# Designing a minibinder against a type 11 methyltransferase

An arginine stood out at this site as the only contacted residue on a strand, among neighbors supplied by helices and loops. It belonged to a type 11 methyltransferase from Pseudodesulfovibrio, possibly represented here by a single domain, and the binder facing it was a helical protein of 84 residues. All structures and outcomes below reflect a prediction model's reading of the interface, and none was measured in a laboratory.

Target sequence: MMDRFAECVPRDAQILDFGCGYGRTMRELAVVGYTRLTGIDFSEPLVERARRENPSFDVTAYPGGEFPYEDDCFDAAVVMGVFTCIIETQAQAQALLELKRVLRPGGILAVGDFLINRDRRNLDRYKAGKEKYGLYGVFDVEDGGTLRHHDRNHMEALFSDFETLFFEEATYETMHGNQSQGFFCLLRMP

Starting binder: MTLEELAKKIEERYEQVKATGDEELIELYEDFLKAIYKAMKTKDIRELAKAYDIFSSAVIEDEGEGINFGYLSKLLFKALFKLL

Co-folded model of the target and the binder:
């Protein structure tokens, strides 16, 4: 993942981390030499932790809607585990439009996220979530959040205006050591 | 043009679904078609996006008897990007 990103994105790039949490991805980017990092996240507590643990990071709590940035101001954006938190397709489209607005033409979008899985743990969660929310693939997690796993065709369609530079299937670990299948991709803004 | 193409594909499947007599599946297709027709008339597809989430999730759960959702998803997102 990081090696492929570094092939496409120069070290002096202005990078947005959308959904930065407490700063894990920003720290990984900093370790490999990226110095112009900007982060936003929905969670004020996670942003406060990111600032406390990484005083040099430029991070902001983001309540939704328009990003607090001007058009074309980022050379790249990373979006790790974010679309799984955006349940409704219209809201996903709106978030993508904001990413497109703030990315310059030719900018790089890196996305890592979950897909629909077929193991028993995930199937049980999808069934329970369908009963509660009326949508298959939506489920609650222990920290009080609600997530959605999508099929690959949906995610590819969401990004269809971008040129796909790289795509791989990925296994992600959850907070409790479980594993779920997803993807990682690099996309170029036209 | 893209909503007309979507409507036509769903209508073809709806005729097959009616022949099965599966009332829940019939209603699912009818609700989605109503949303498509409303979007064609009003040019506002936001309710269609919500109906698409319900429809596609039901089909994905059933492990995909029939519709290639990759193409349908692309039509939806292209329309959303124009209107948003």
């Amino acid at each position: 993942m990081m090696d492929r990103f570094a092939e496409c994105v120069p070290r002096d790039a202005q990078i947005l981390d959308f959904g930065c949490g407490y700063g894990r991805t920003m720290r990984e980017l900093a370790v490999v030499g990226y110095t112009r990092l900007t982060g936003i996240d929905f969670s004020e507590p996670l942003v406060e932790r990111a600032r406390r643990e990484n005083p040099s990071f430029d991070v902001t709590a983001y309540p939704g809607g328009e990003f607090p940035y001007e058009d074309d101001c980022f050379d790249a954006a990373v979006v790790m585990g974010v679309f799984t938190c955006i349940i409704e397709t219209q809201a996903q489209a709106q978030a993508l439009l904001e990413l497109k607005r703030v990315l310059r033409p030719g900018g790089i979008l890196a996305v890592g996220d979950f897909l629909i899985n077929r193991d028993r743990r995930n199937l049980d969660r999808y069934k329970a979530g369908k009963e509660k929310y009326g949508l298959y693939g939506v489920f609650d997690v222990e920290d009080g959040g609600t997530l959605r796993h999508h099929d690959r065709n949906h995610m590819e369609a969401l990004f269809s205006d971008f040129e796909t530079l790289f795509f791989e299937e990925a296994t992600y670990e959850t907070m409790h050591g479980n594993q779920s299948q997803g993807f990682f991709c690099l996309l170029r803004m036209p | 043009m893209t909503l007309e193409e979507l409507a036509k594909k769903i209508e073809e499947r709806y005729e097959q679904v009616k022949a099965t007599g599966d009332e829940e599946l019939i209603e699912l297709y009818e609700d989605f078609l109503k949303a498509i027709y409303k979007a064609m008339k009003t040019k506002d597809i936001r309710e269609l996006a919500k109906a698409y989430d319900i429809f596609s999730s039901a089909v994905i759960e059933d492990e995909g008897e029939g519709i290639n959702f990759g193409y349908l998803s692309k039509l939806l997102f292209k329309a959303l990007f124009k209107l948003l």

The arginine, Arg148, formed a salt bridge with Asp53 on the binder's helix 3. That helix also reached the target's loops, while helix 4 lay against its helices. Each mutant was made from the running best, initially the starting design, and compared with it.

## The helical face and the target's arginines

The first swap, F77V, shrank a ring on binder helix 4 that rested against the target's Thr89, Ala93, His154, Ala157 and Leu158. Predicted affinity was lower, and the mutant could not be placed reliably. Valine is probably too short to span this broad patch.

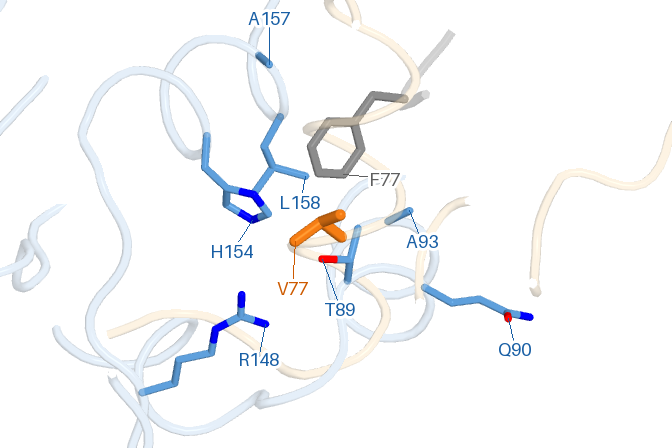
F77V overlaid on the earlier pose near target Thr89, Ala93, His154 and Leu158, with the old side chain gray, the new one orange and target residues blue. In every panel, a dashed line is a polar contact in that particular model; the discussion ignores those that don't recur across predictions.

D53E lengthened the binder's Asp53, which paired with Arg148 and hydrogen-bonded to the target's Thr89, including its backbone. The modelled interface deteriorated sharply, leaving no trustworthy pose. Glutamate keeps the charge, so the likely difficulty was an extra methylene carrying the carboxylate out of register with its partners.

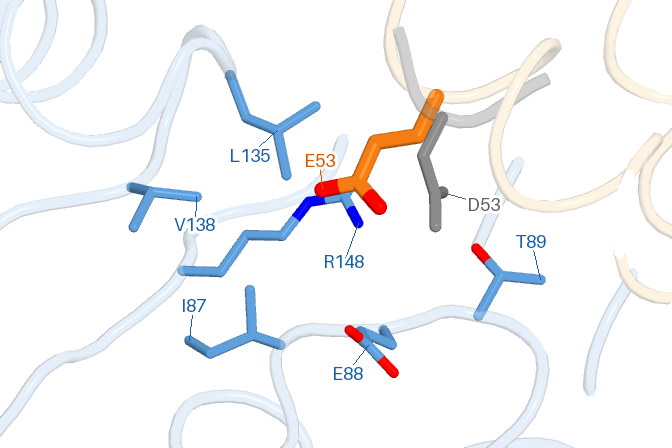
D53E superimposed on the earlier pose, with target Thr89, Leu135 and Arg148.

In the binder loop after helix 3, E63Q neutralized a glutamate that lay against the target's Arg118 and formed a salt bridge with it. The calculation disfavored this mutant and left its position uncertain. Glutamine is similar in size, which points to the missing charge as the cause.

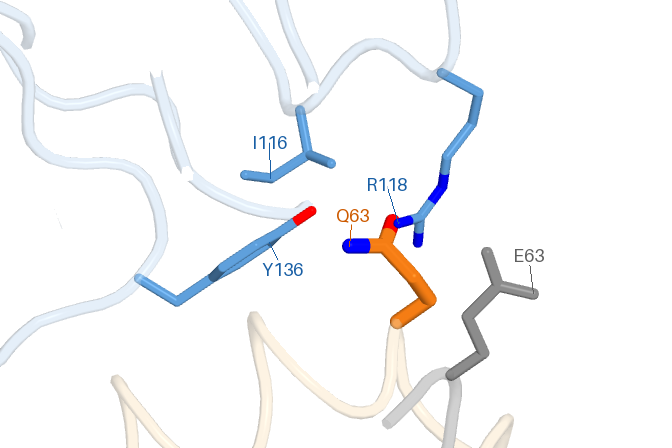
E63Q overlaid on the earlier pose, beside target Arg118 and Tyr136.

## Along helices 3 and 4

I54A trimmed an isoleucine on binder helix 3 that only grazed the target's Leu135. The modelled interface improved, and this mutant became the running best. Alanine grazed Leu135 too, but elsewhere the binder's Ile45 met Gln90 and its Tyr52 gained packing and a hydrogen bond with His154, while its Leu80 left Ala93. The smaller, helix-friendly residue may have let the binder settle differently.

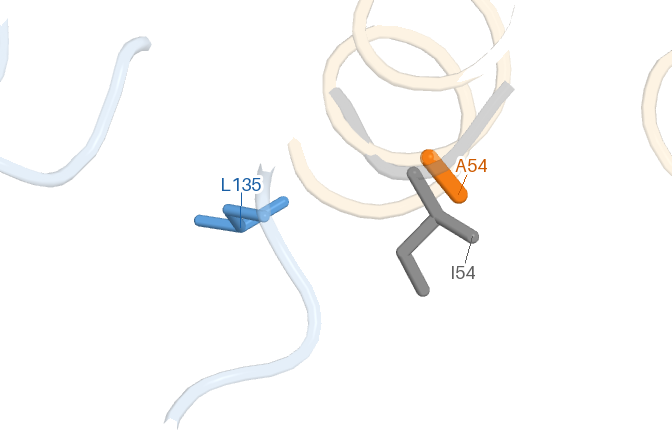
I54A beside target Leu135.

D53E was then tried on this background, where the aspartate touched the target's Leu135 as well as Thr89 and Arg148. Predicted affinity was far lower, again without a dependable pose. The neighboring alanine had apparently not made the longer acid any easier to accommodate.

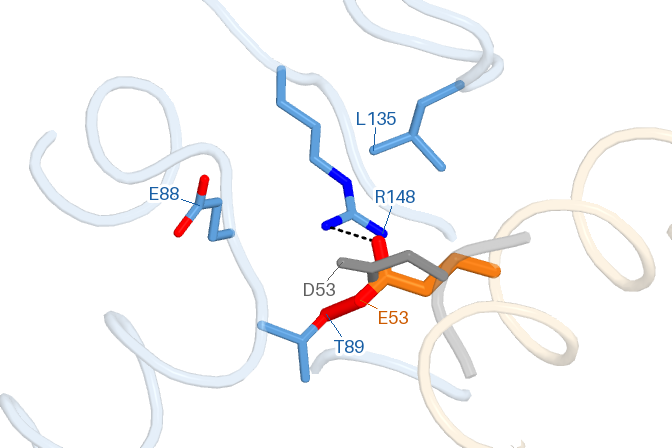
D53E with target Glu88, Thr89, Leu135 and Arg148.

On binder helix 4, L76F replaced a leucine that had no consistent contact with the target. The calculation favored the swap, and it joined I54A in the running best. The new ring reached the target's Thr89. The binder's Leu80 also regained Ala93 and its Phe81 reached Leu158, although Tyr52 stopped packing against His154. The larger side chain plausibly filled space that leucine had left open.

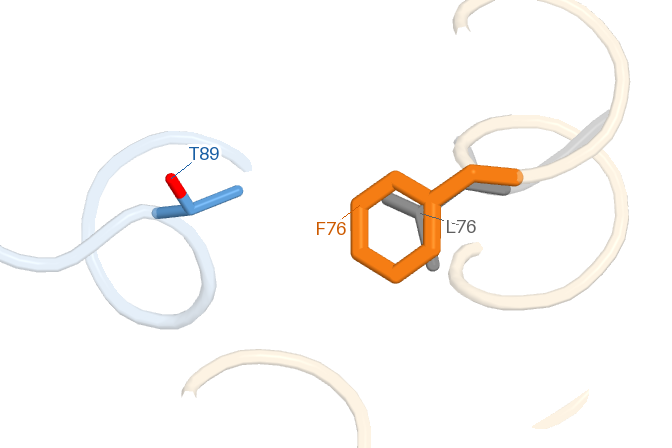
L76F next to target Thr89.

The next mutant combined I45G on helix 3 with G70A on helix 4. The binder's Ile45 had rested on the target's Gln90, and Gly70 had only brushed Asn153. Predicted affinity was higher, and both swaps were carried forward. Each new residue lay lightly against the same partner, and the binder's Leu84 gained Gln90. Its Tyr52 lost contact with Thr89 and the hydrogen bond to His154, and Asp53 lost its bond to the Thr89 backbone. These contacts do not explain the gain. Alanine may have steadied helix 4, but neither swap was tested alone.

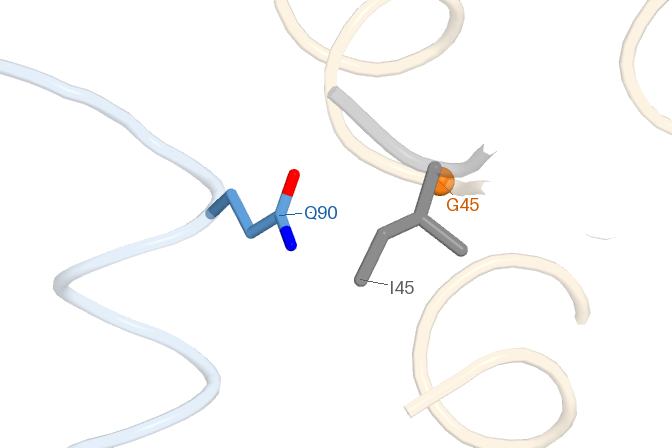
I45G beside target Gln90.

A58V and F77Q came together. The binder's Ala58, on helix 3, sat at the fringe of the target's Lys130, while Phe77 covered Thr89, His154, Ala157 and Leu158. The calculation strongly disfavored the pair and found no reliable placement. Exchanging the ring for a polar amide was the likelier cause, given the earlier F77V result, though valine's weaker helix preference at position 58 could have contributed.

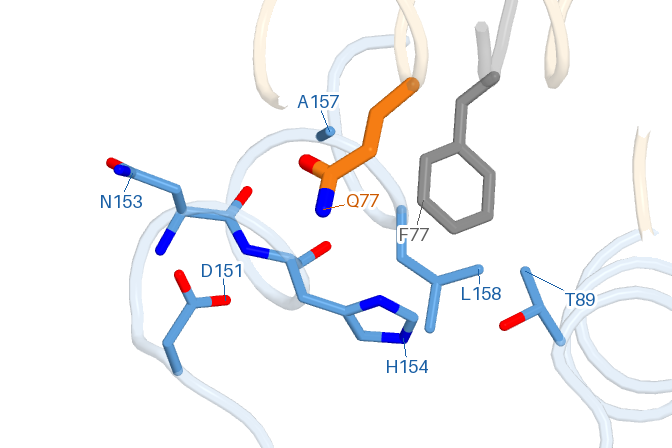
F77Q facing target Thr89, His154, Ala157 and Leu158.

## Charged and polar positions

K50R exchanged one positive side chain for another on binder helix 3, where lysine made no lasting target contact. Predicted affinity was about the same, and the swap was not kept. Arginine did form a salt bridge with the target's Glu88. Such a pair may gain little once the cost of shedding water and restraining a flexible side chain is paid.

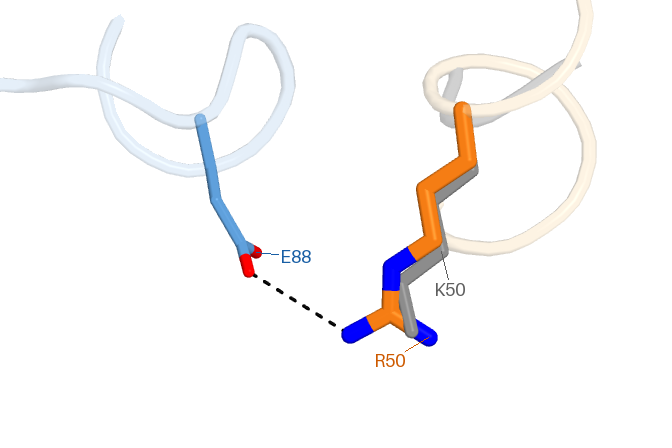
K50R with target Glu88.

D53N removed the charge from the binder aspartate that engaged the target's Thr89, Leu135 and Arg148. The modelled interface deteriorated greatly, and the binder's placement became uncertain. Asparagine has nearly the same shape and can hydrogen-bond, but cannot form a salt bridge. Together with D53E, this suggested that both charge and length mattered.

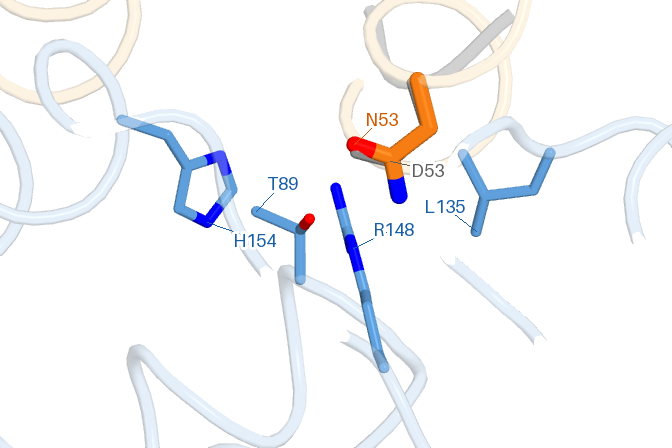
D53N superimposed on the earlier pose, among target Thr89, Leu135, Arg148 and His154.

E27K reversed a charge on binder helix 2, at a position with no regular partner on the target. The calculation showed no real preference, so the running best stood. Lysine found no partner either, although the binder's Ala70 now rested against Asn153. Position 27 was probably too remote for its charge to matter.

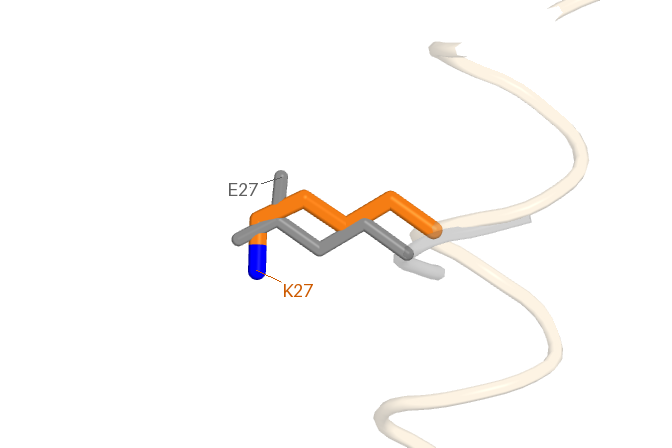
E27K, with no target residue near enough to draw.

Back on binder helix 3, S56A removed the hydroxyl from a serine that did not consistently touch the target. The modelled interface was about as good as before, and the swap was set aside. Alanine also stayed clear of the target. The binder's Ser73 gained Asn153 while its Phe69 lost Asp151 and Asn153, changes that may have offset each other.

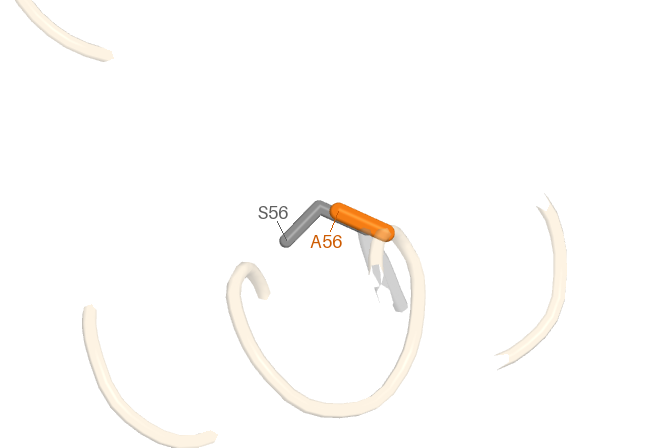
S56A, with no target residue within drawing range.

## The C-terminus and the Tyr136 patch

L84I altered the branching of the binder's terminal residue, which lay against the target's Gln90, Ala93, Gln94 and Leu97. Predicted affinity was essentially unchanged, and leucine stayed. Isoleucine touched the same residues, suggesting that this patch accepted either shape of nonpolar side chain.

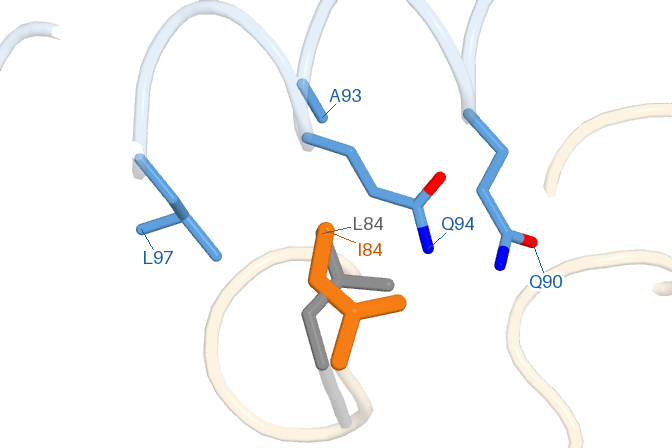
L84I against target Gln90, Ala93, Gln94 and Leu97.

E61Y put a ring on binder helix 3 in place of a glutamate that bridged to the target's Lys130 and leaned on Tyr136. The mutant was neither favored nor disfavored, and was not retained. Tyrosine kept the Tyr136 contact but gave up the salt bridge. The binder's Ile60 also lost Tyr136 and Asp151, its Glu63 lost the bridge to Arg118, and its Ser73 gained Asn153. Aromatic packing may have compensated, though the contacts alone do not explain the even result.

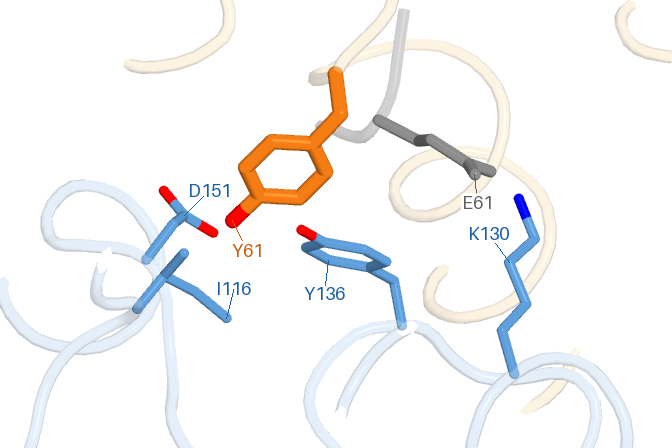
E61Y near target Lys130, Tyr136 and Asp151.

Another mutant paired I60P with F76M. The binder's Ile60, on helix 3, sat against the target's Tyr136 and Asp151, and Phe76 against Thr89. Predicted affinity was much lower, with no credible pose. Proline lacks the backbone hydrogen that a helix needs and may have distorted helix 3, while methionine gave up the ring introduced by L76F. Their effects could not be separated.

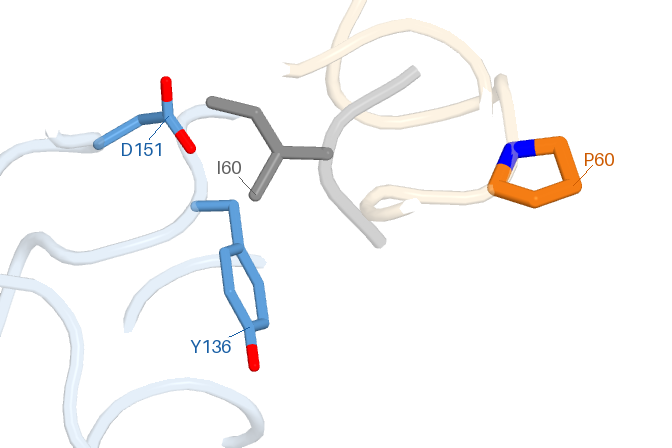
I60P overlaid on the earlier pose, with target Tyr136 and Asp151.

## Around Thr89 and His154

S73T and F77W enlarged two residues a turn apart on binder helix 4. Ser73 had skimmed the target's Asn153, His154 and Ala157, while Phe77 occupied the patch of Thr89, His154, Ala157 and Leu158. The modelled interface deteriorated markedly. Yet threonine settled against Asn153 and Ala157, and tryptophan kept the old ring's partners, added Ala93 and hydrogen-bonded to the His154 backbone. The binder's Phe69 lost Asp151, however, and its Lys74 lost Ala157. The combined bulk may have displaced the helix, though neither swap could be blamed alone.

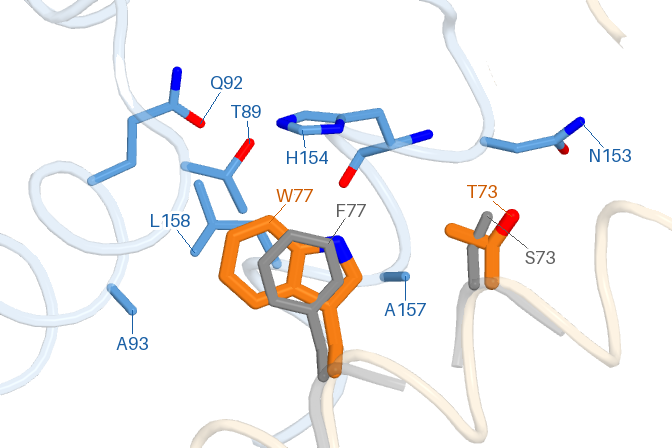
F77W and S73T near target Thr89, Ala93, Asn153, His154 and Ala157.

D53L made binder position 53 nonpolar, replacing the aspartate that met the target's Thr89, Leu135 and Arg148. It was heavily disfavored by the calculation, which could not settle on a pose. Leucine can neither hydrogen-bond to Thr89 nor balance Arg148, so it probably left those polar groups unsatisfied.

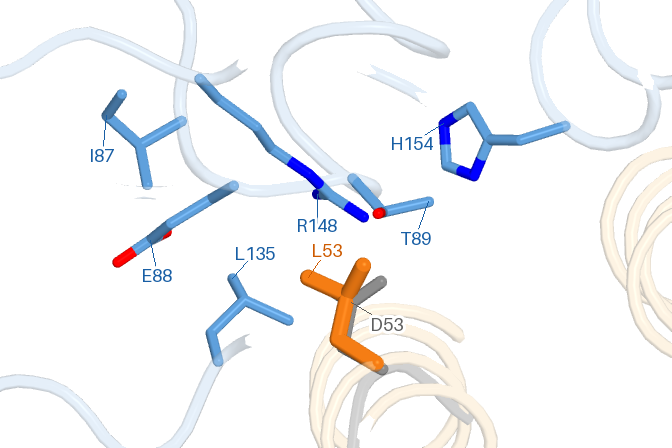
D53L superimposed on the earlier pose, with target Thr89, Leu135 and Arg148.

## What the target wants from a binder

The overall best design carried I45G, I54A, G70A and L76F. Its predicted affinity was far higher than that of the start, and its interface was modelled with confidence.

Final binder: MTLEELAKKIEERYEQVKATGDEELIELYEDFLKAIYKAMKTKDGRELAKAYDAFSSAVIEDEGEGINFAYLSKLFFKALFKLL

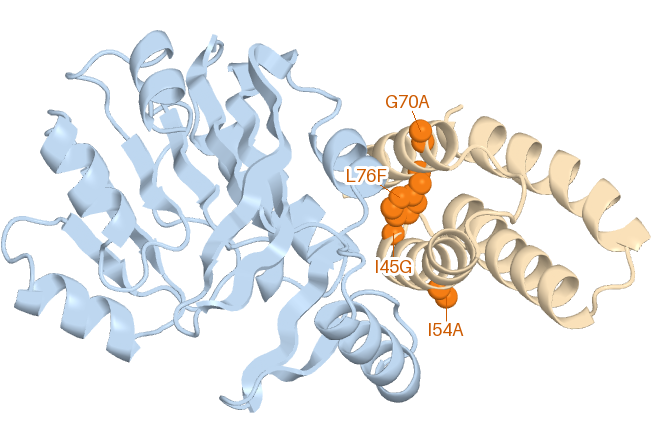
The whole final complex, with the target pale blue, the binder pale orange and side chains that differ from the start as orange spheres.

The predictions favored a short acid at binder position 53, facing the target's Arg148 and Thr89, and a phenylalanine at 77, covering Thr89, His154, Ala157 and Leu158. They also preferred phenylalanine to leucine at 76, and glutamate to glutamine at 63, opposite Arg118. Small residues suited position 54 and, as a pair, 45 and 70.

In the final model, the binder's Leu80, Phe81 and Leu84 supplied nonpolar cover around the target's Ala93 and Leu97, with isoleucine also acceptable at 84. The binder's Ser57, Ile60 and Glu61 gathered around Tyr136, and its Arg46 engaged Glu88 and Gln90. Swaps at 27, 50, 56 and 61 made little difference.

The calculations argued most strongly against lengthening or neutralizing Asp53. They also discouraged shrinking Phe77 and, on the evidence of paired swaps only, making it polar, enlarging it or putting proline at 60. An added salt bridge or hydrogen bond was not in itself enough to raise predicted affinity.